Q: An arginine on a loop, just ahead of an exposed strand, marks this site on a metal-binding protein from Geoglobus. How does a 63-residue minibinder meet it?

Target: MDLVELIAEMAERKGIRVDSISVIEKIKTDSRTRWKCKFGCMYYGKRYSCPPEVPENFTEFIGSYRKAVVITYSFRDYMEDKKRMQELLPELESRLLEKYPLAFALFPGGCDLCDECSYEKTGECVKKERVRPSVSSMGIIVSQFGIRIGDSRSVAVILLD

Starting binder: MLRKIFAIPDPGTVTIQFLYEDEEPSPELRRRFRESYERMSPAERAELEALARRLDPDAVVLV

This is the structural model for those sequences.
């Protein structure tokens, strides 16, 4: 099944309105995003998907991949659509593992899979196998994908190979 | 739901852009698509059209 077709079909089943699907050979990273995480994000230290839990070697990690797919989606309700996308991404990653054994998804923003986050409450995430690092925690500035302030659009990434 | 699908190949990148209902592409999107479409081989153009029809039988590839 074609990569674009698979993503579009699975997203539709989750009620996600896909804006664009881009296959990219290189993603630019910038370590300054980690400063915005520490000093500007309510999820810092409170989500398994976010620093400091996410390792600091993201430049090396992202740079080890030569191919990725970037999914932008439009949302009508920010939190509802974010959660739908975060539920979709582990399923998409799993479907891609046969062709891309090292496929690895990145979440749009910090994890909101649970109504009450166990990592924040107890220090232990109960959904570690489904949680993925946020796009920004990996040094990725979403403006490189054409997202503008006020667009009602968000970005997810799947690193392929 | 009616979708219009654009393929935009840039160096090192291929983007499929989705438009819904009566959305109109911006002049910039039209220009980028035209430039990319002109660089495509006949086989690439056929694959794009086949993809569009698999996604939505009423989808249009704008040129």
């Amino acid at each position: 099944m074609d990569l674009v077709e698979l993503i579009a079909e699975m997203a539709e089943r989750k009620g996600i309105r896909v804006d664009s699907i881009s296959v990219i050979e290189k993603i630019k990273t910038d370590s300054r995003t980690r400063w915005k995480c520490k000093f500007g994000c309510m999820y810092y230290g409170k989500r398994y998907s976010c620093p400091p839990e996410v390792p600091e070697n993201f430049t090396e990690f992202i740079g080890s991949y030569r191919k990725a797919v970037v999914i932008t989606y439009s949302f009508r309700d920010y939190m509802e659509d974010k959660k739908r996308m975060q539920e979709l991404l582990p399923e998409l990653e799993s479907r891609l593992l046969e062709k891309y054994p090292l496929a690895f998804a990145l979440f749009p923003g910090g994890c909101d899979l649970c109504d009450e986050c166990s990592y924040e409450k107890t220090g232990e995430c109960v959904k570690k196998e489904r949680v993925r690092p946020s796009v920004s925690s990996m040094g990725i500035i979403v403006s490189q994908f054409g997202i503008r302030i006020g667009d009602s659009r968000s970005v997810a990434v799947i690193l392929l190979d | 739901m009616l979708r219009k699908i654009f393929a935009i190949p840039d160096p090192g990148t291929v983007t499929i852009q989705f438009l819904y209902e009566d959305e109109e592409p911006s002049p910039e999107l039209r220009r980028r698509f035209r430039e990319s479409y002109e660089r495509m081989s006949p086989a690439e153009r056929a694959e794009l059209e086949a993809l569009a029809r698999r996604l939505d039988p009423d989808a249009v590839v704008l040129v």

A: The binder's second strand pairs with target residues D19 to V23 through backbone hydrogen bonds. Binder E23 forms a salt bridge with that arginine, R17, while R54 and L55 on the binder's second helix rest against target E5. All structures and outcomes here are computational predictions, untested by experiment.

Q: What does E23A+L51A do? Binder E23 pairs with target R17, and L51, on the second helix, grazes target D2, V4 and E5.

A: Predicted affinity decreases sharply, and the starting design remains the baseline. No reliable binding pose emerges. Losing a charge pair and shrinking a hydrophobic side chain could both matter, but their effects cannot be separated.

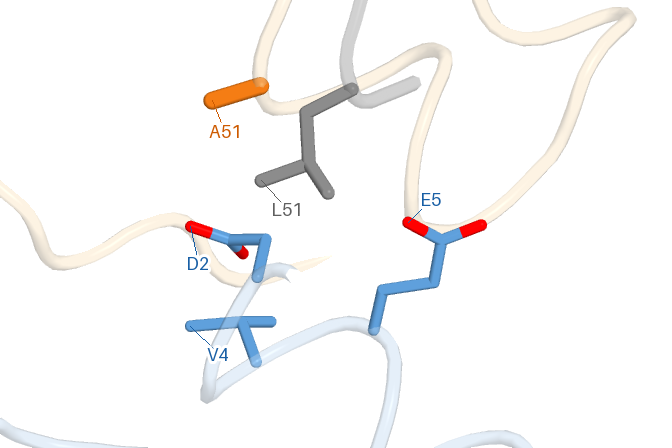
L51A, overlaid on the earlier pose near target D2, V4 and E5, with the old side chain gray, the new one orange and target residues blue. The close-ups each come from a single predicted structure, whose polar contacts are dashed; the discussion ignores those that don't recur across predictions.

Q: And F6Q+P11E? Binder F6 on the first strand and P11 in a loop have no stable target contact.

A: This candidate ranks higher and becomes the baseline. Neither new residue engages the target, but binder E23 gains salt bridges with target R148 and R153, while also nearing the like-charged D19. Any benefit is presumably indirect.

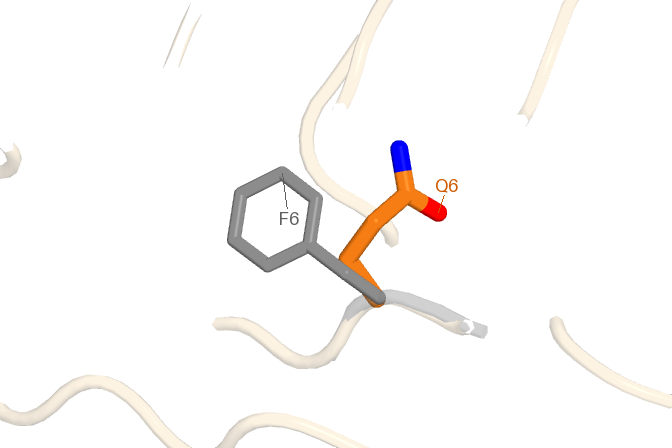
F6Q, with no target residue close enough to draw.

Q: Binder F18, on the pairing strand, lies against target A8, V18, D19 and I21. How does F18L fare?

A: It is expected to be a weaker binder and is dropped. Leucine keeps the backbone bond to D19 but packs only against V18, and binder E23 loses target R148 and R153. The smaller side chain may fill this hydrophobic patch less fully.

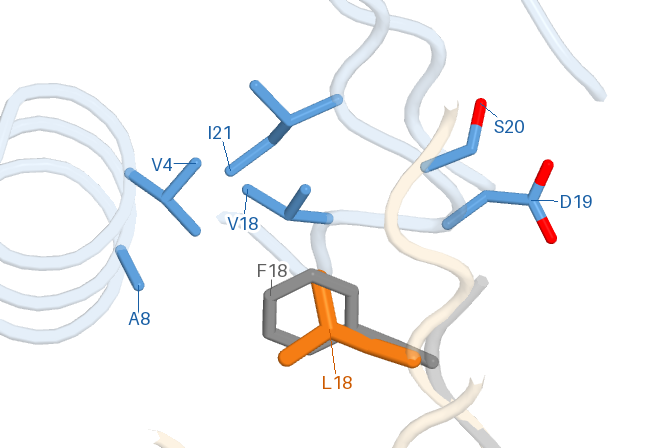
F18L among target V4, A8, V18, D19, S20 and I21.

Q: What about I16V+E23R? Binder I16 touches target V4 and bonds to the backbone of I21, while E23 pairs with three target arginines.

A: The candidate is far inferior by the score, so the baseline stands. The prediction cannot place it with confidence. An arginine facing target R17, R148 and R153 would probably be repelled, though the shorter valine may contribute too.

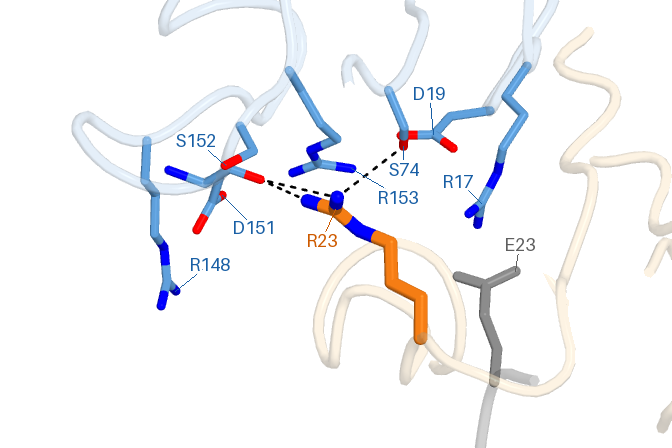
E23R near target R17, D19, R148 and R153.

Q: Binder G12, in the loop before the pairing strand, only brushes target V23, I24 and E25. What comes of G12L?

A: It is predicted to be deleterious and is not kept. Leucine packs against target E25 and K26 and makes a backbone bond to E25, while binder E23 loses target R148. The loop may need glycine's flexibility more than added contact.

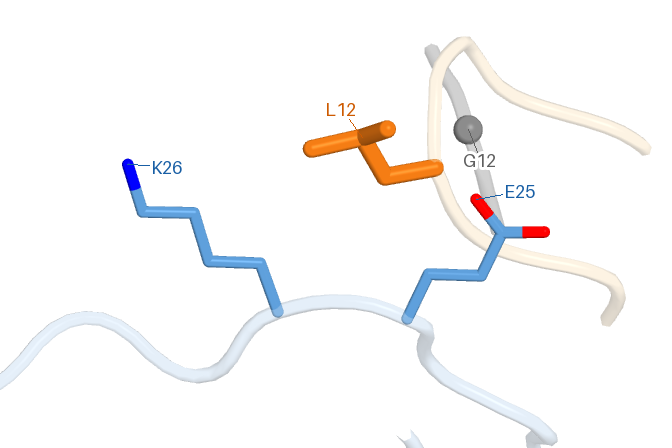
G12L beside target E25 and K26.

Q: How about K4Y+Q17Y? Binder K4, on the first strand, has no lasting target contact, and Q17, on the pairing strand, hydrogen-bonds to target D19.

A: Predicted affinity increases, and both replacements enter the baseline. Y17 trades those hydrogen bonds for packing on target S20, Y4 stays out of the interface, and binder E23 loses target R153. A flat ring may suit the strand's surface, but neither replacement can take sole credit.

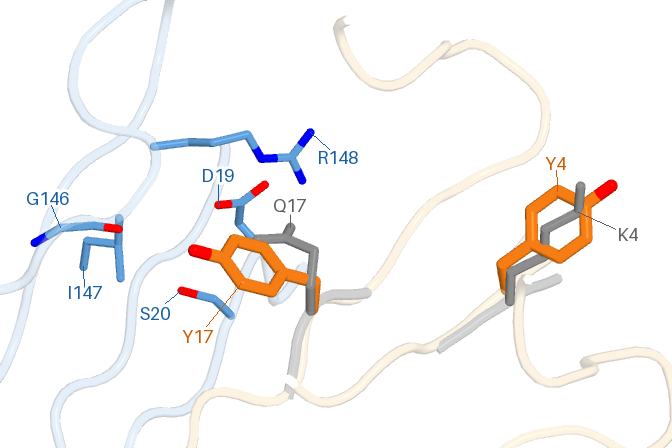
Q17Y and K4Y, with target D19, S20 and G146 to R148.

Q: Binder P9, on the first strand, makes no persistent target contact. Does P9K change anything?

A: It is superior by the score and is carried forward. Lysine does not engage the target either, so contacts offer no explanation. Removing proline might help the binder's own strand.

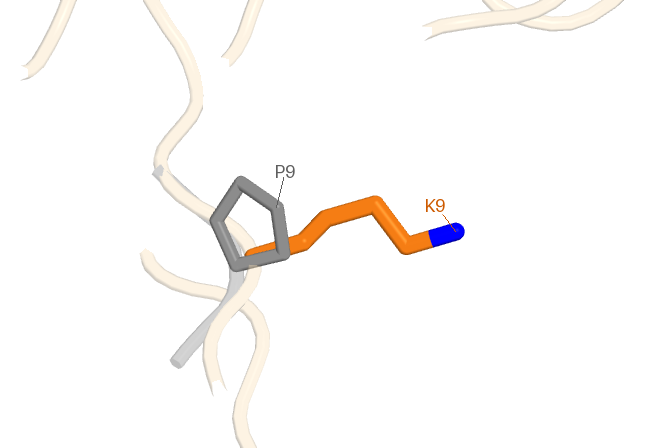
P9K, with no target residue near enough to show.

Q: What happens with L51W, where the binder's leucine skims target D2, V4 and E5?

A: It ranks much lower and is discarded. Tryptophan merely grazes target M1, and binder Y20 loses its packing on target V18. The bulky ring probably fits poorly between the two helices.

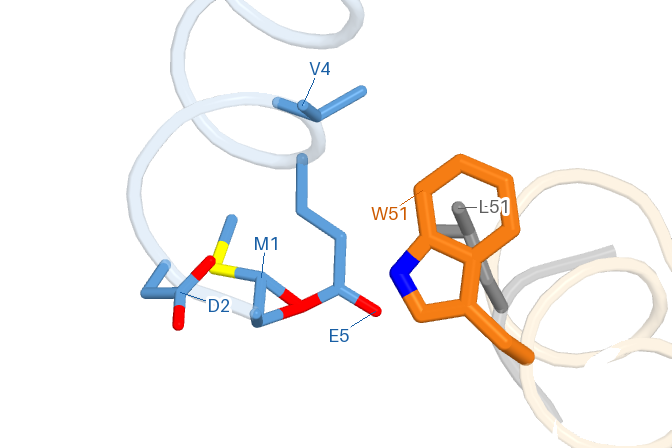
L51W near target M1, D2, V4 and E5.

Q: And V14T+F18W? Binder V14 bonds to the backbone of target V23, and F18 covers target A8, V18, D19 and I21.

A: This is expected to be a much weaker binder, leaving the baseline unchanged. Both backbone bonds survive, and W18 gains target V4 and S20 but loses A8. Binder Y17 and L51 add packing, while Y20 loses target V18. Tryptophan may be oversized here, although threonine's part is unresolved.

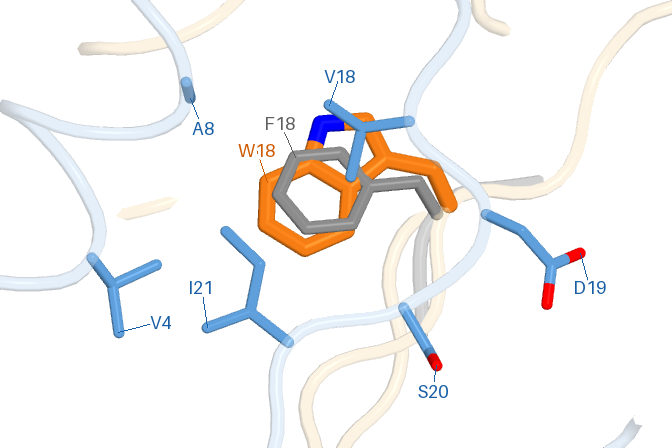
F18W among target V4, A8 and V18 to I21.

Q: Binder L55, on the second helix, lightly touches target E5 and A8. What does L55F bring?

A: A large decrease in predicted affinity, so leucine stays. Phenylalanine packs against both residues and binder Y17 reaches target R148, but Y20 loses target V18. The added bulk may shift how the binder sits.

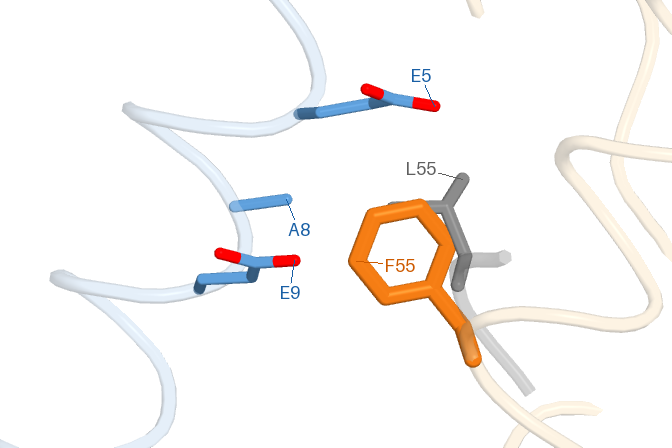
L55F facing target E5, A8 and E9.

Q: How does Y17W+R32D compare? Binder Y17 rests on target S20, and R32, on the first helix, grazes target G146.

A: It ranks lower and is set aside. W17 still rests on S20, D32 has no stable contact, and binder E23 regains target R153. These contacts do not account for the decline.

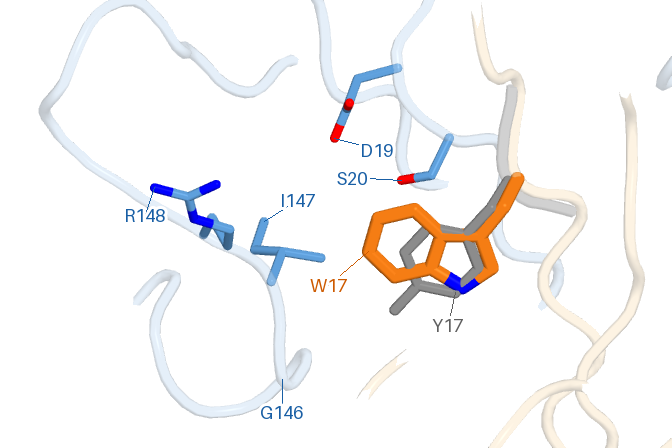
Y17W near target D19, S20 and G146 to R148.

Q: What of I16F+Y17W, given that binder I16 lies against target V4 and Y17 against target S20?

A: The pair is predicted to be deleterious and is not adopted. F16 adds target M1, W17 adds target R148, binder L51 and L55 pack more closely, and E23 regains target R153. Both W17 candidates fall behind, which casts suspicion on the larger ring, though it never appears alone.

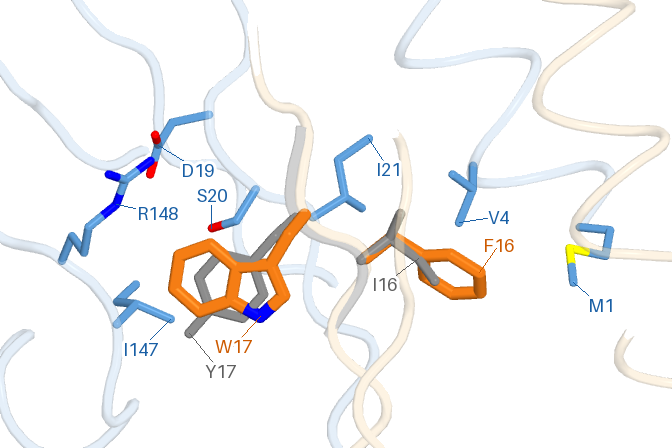
I16F and Y17W, with target M1, V4, S20 and R148 among their neighbors.

Q: Binder V60 sits in a loop without steady contact with the target. What is the effect of V60S?

A: The candidate is expected to be a stronger binder and becomes the baseline. Serine makes no steady contact either, so the interface does not explain the gain. A small polar residue may simply suit this loop.

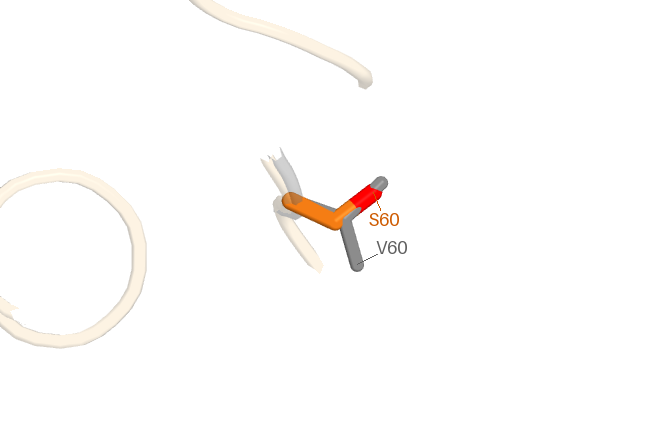
V60S, with no target residue within drawing range.

Q: And D22F+E23Q? These binder loop residues both form salt bridges with target R17, and E23 also pairs with R148 while lying near D19.

A: The change is predicted to be neutral, and the baseline stays. The salt bridges vanish and F22 has no steady contact, but Q23 packs on target I149. Binder Y17 engages target I147 and I149, while L29 loses target R148. The new contacts may offset the lost ones, suggesting these charges are not indispensable.

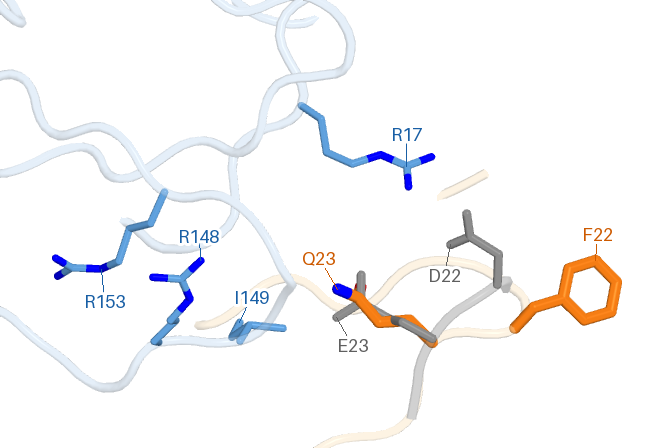
E23Q and D22F near target R17, R148, I149 and R153.

Q: What about D22N+E47A? Binder D22 pairs with target R17, and E47, on the second helix, has no regular target contact.

A: Predicted affinity is essentially unchanged, and neither replacement is kept. Neither new residue holds a target contact, while binder L51 gains packing on target V4. The D22 salt bridge again looks dispensable.

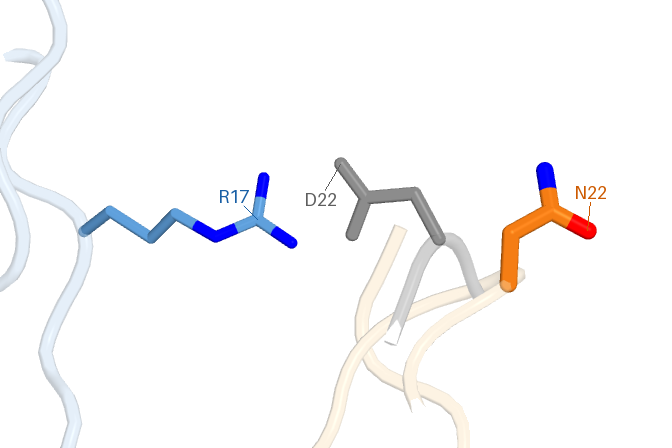
D22N beside target R17.

Q: Binder T15, on the pairing strand, hydrogen-bonds to target S22 and packs against it. How does T15P do?

A: It is far inferior by the score and is rejected. Proline touches target I147 instead, and binder V14 loses its backbone bond to target V23. With a rigid ring and no amide hydrogen, proline likely distorts the strand pairing.

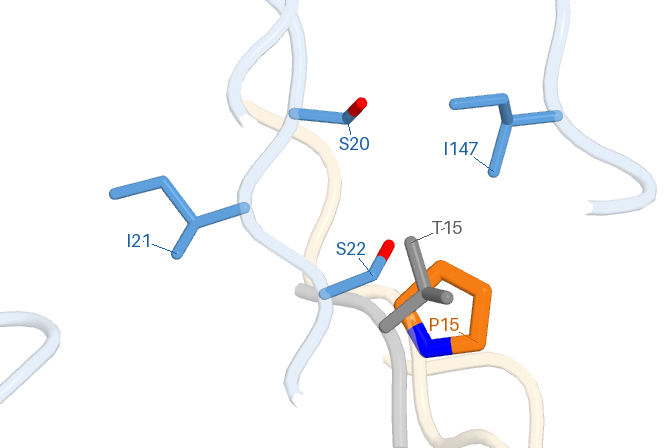
T15P near target S20, I21, S22 and I147.

Q: What does F18L do on the present baseline, where binder F18 still covers target A8, V18, D19 and I21?

A: It ranks about level, and phenylalanine stays. Leucine again packs only on V18 and keeps the D19 backbone bond, while binder Y20 loses target V18. The cost of the smaller side chain seems to depend on the surrounding design. Since Y20 loses that contact harmlessly here, its loss alone is unlikely to explain the earlier large drops.

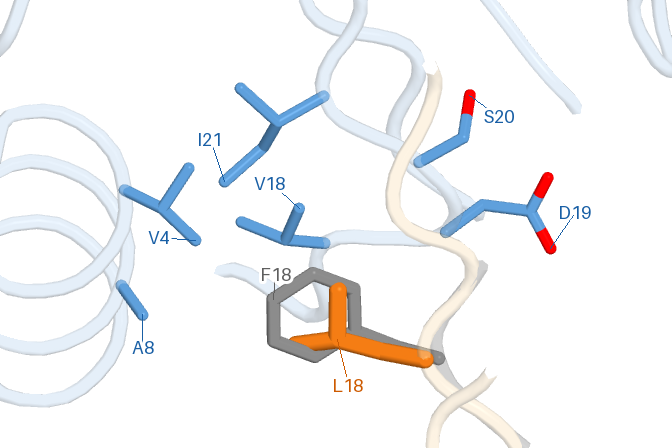
F18L on this baseline, among target V4, A8 and V18 to I21.

Q: And V14S+L29W? Binder V14 bonds to the backbone of target V23, and L29, on the first helix, lies against target R148.

A: Predicted affinity increases, making this the baseline. S14 preserves the backbone bond, and W29 packs against target I147 as well as R148. A broad ring suits both a hydrophobic side chain and arginine's flat face, but serine may share the credit.

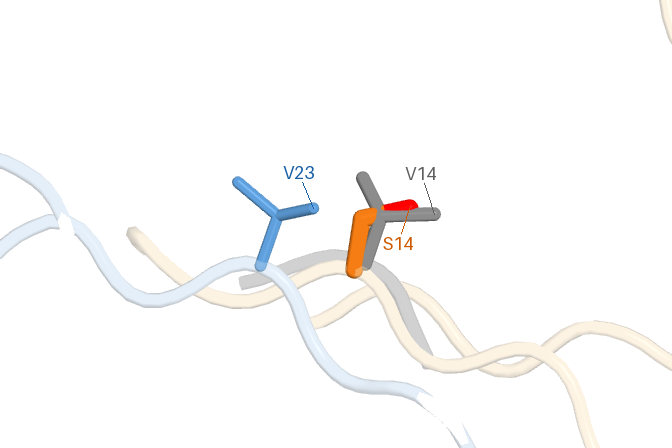
V14S opposite target V23.

Q: Which design is best overall?

A: That candidate, which carries K4Y+F6Q+P9K+P11E+V14S+Q17Y+L29W+V60S. It ranks far higher than the start, with a confidently predicted interface.

Final binder: MLRYIQAIKDEGTSTIYFLYEDEEPSPEWRRRFRESYERMSPAERAELEALARRLDPDASVLV

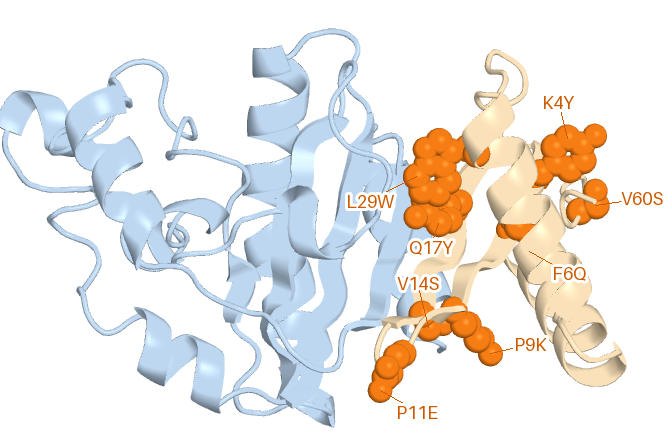
The final complex, with the target pale blue, the binder pale orange and the changed side chains as orange spheres.

Q: What does this target want from a binder?

A: The predictions favor an unbroken pairing strand, with binder positions 14, 16 and 18 bonding to the backbone of target V23, I21 and D19. They favor glycine leading into it at 12, threonine at 15 against target S22, and isoleucine at 16 and phenylalanine at 18 on the hydrophobic patch, though leucine at 18 is sometimes tolerated. Binder Y20 and R54 hold target R17 and E5 respectively, but no replacement probes them.

The best design also lays Y17 and W29 over target I147 and R148, each introduced alongside another replacement. Glutamate at binder 23 suits the target's arginines, and glutamine is tolerated together with D22F. Positions away from the interface can help as well.

The predictions argue against proline at 15 and large aromatics at 51 or 55, where leucine ranks higher. Less certainly, because they come in pairs of replacements, they disfavor alanine or arginine at 23 and tryptophan at 17 or 18. Extra contact alone often fails to raise predicted affinity.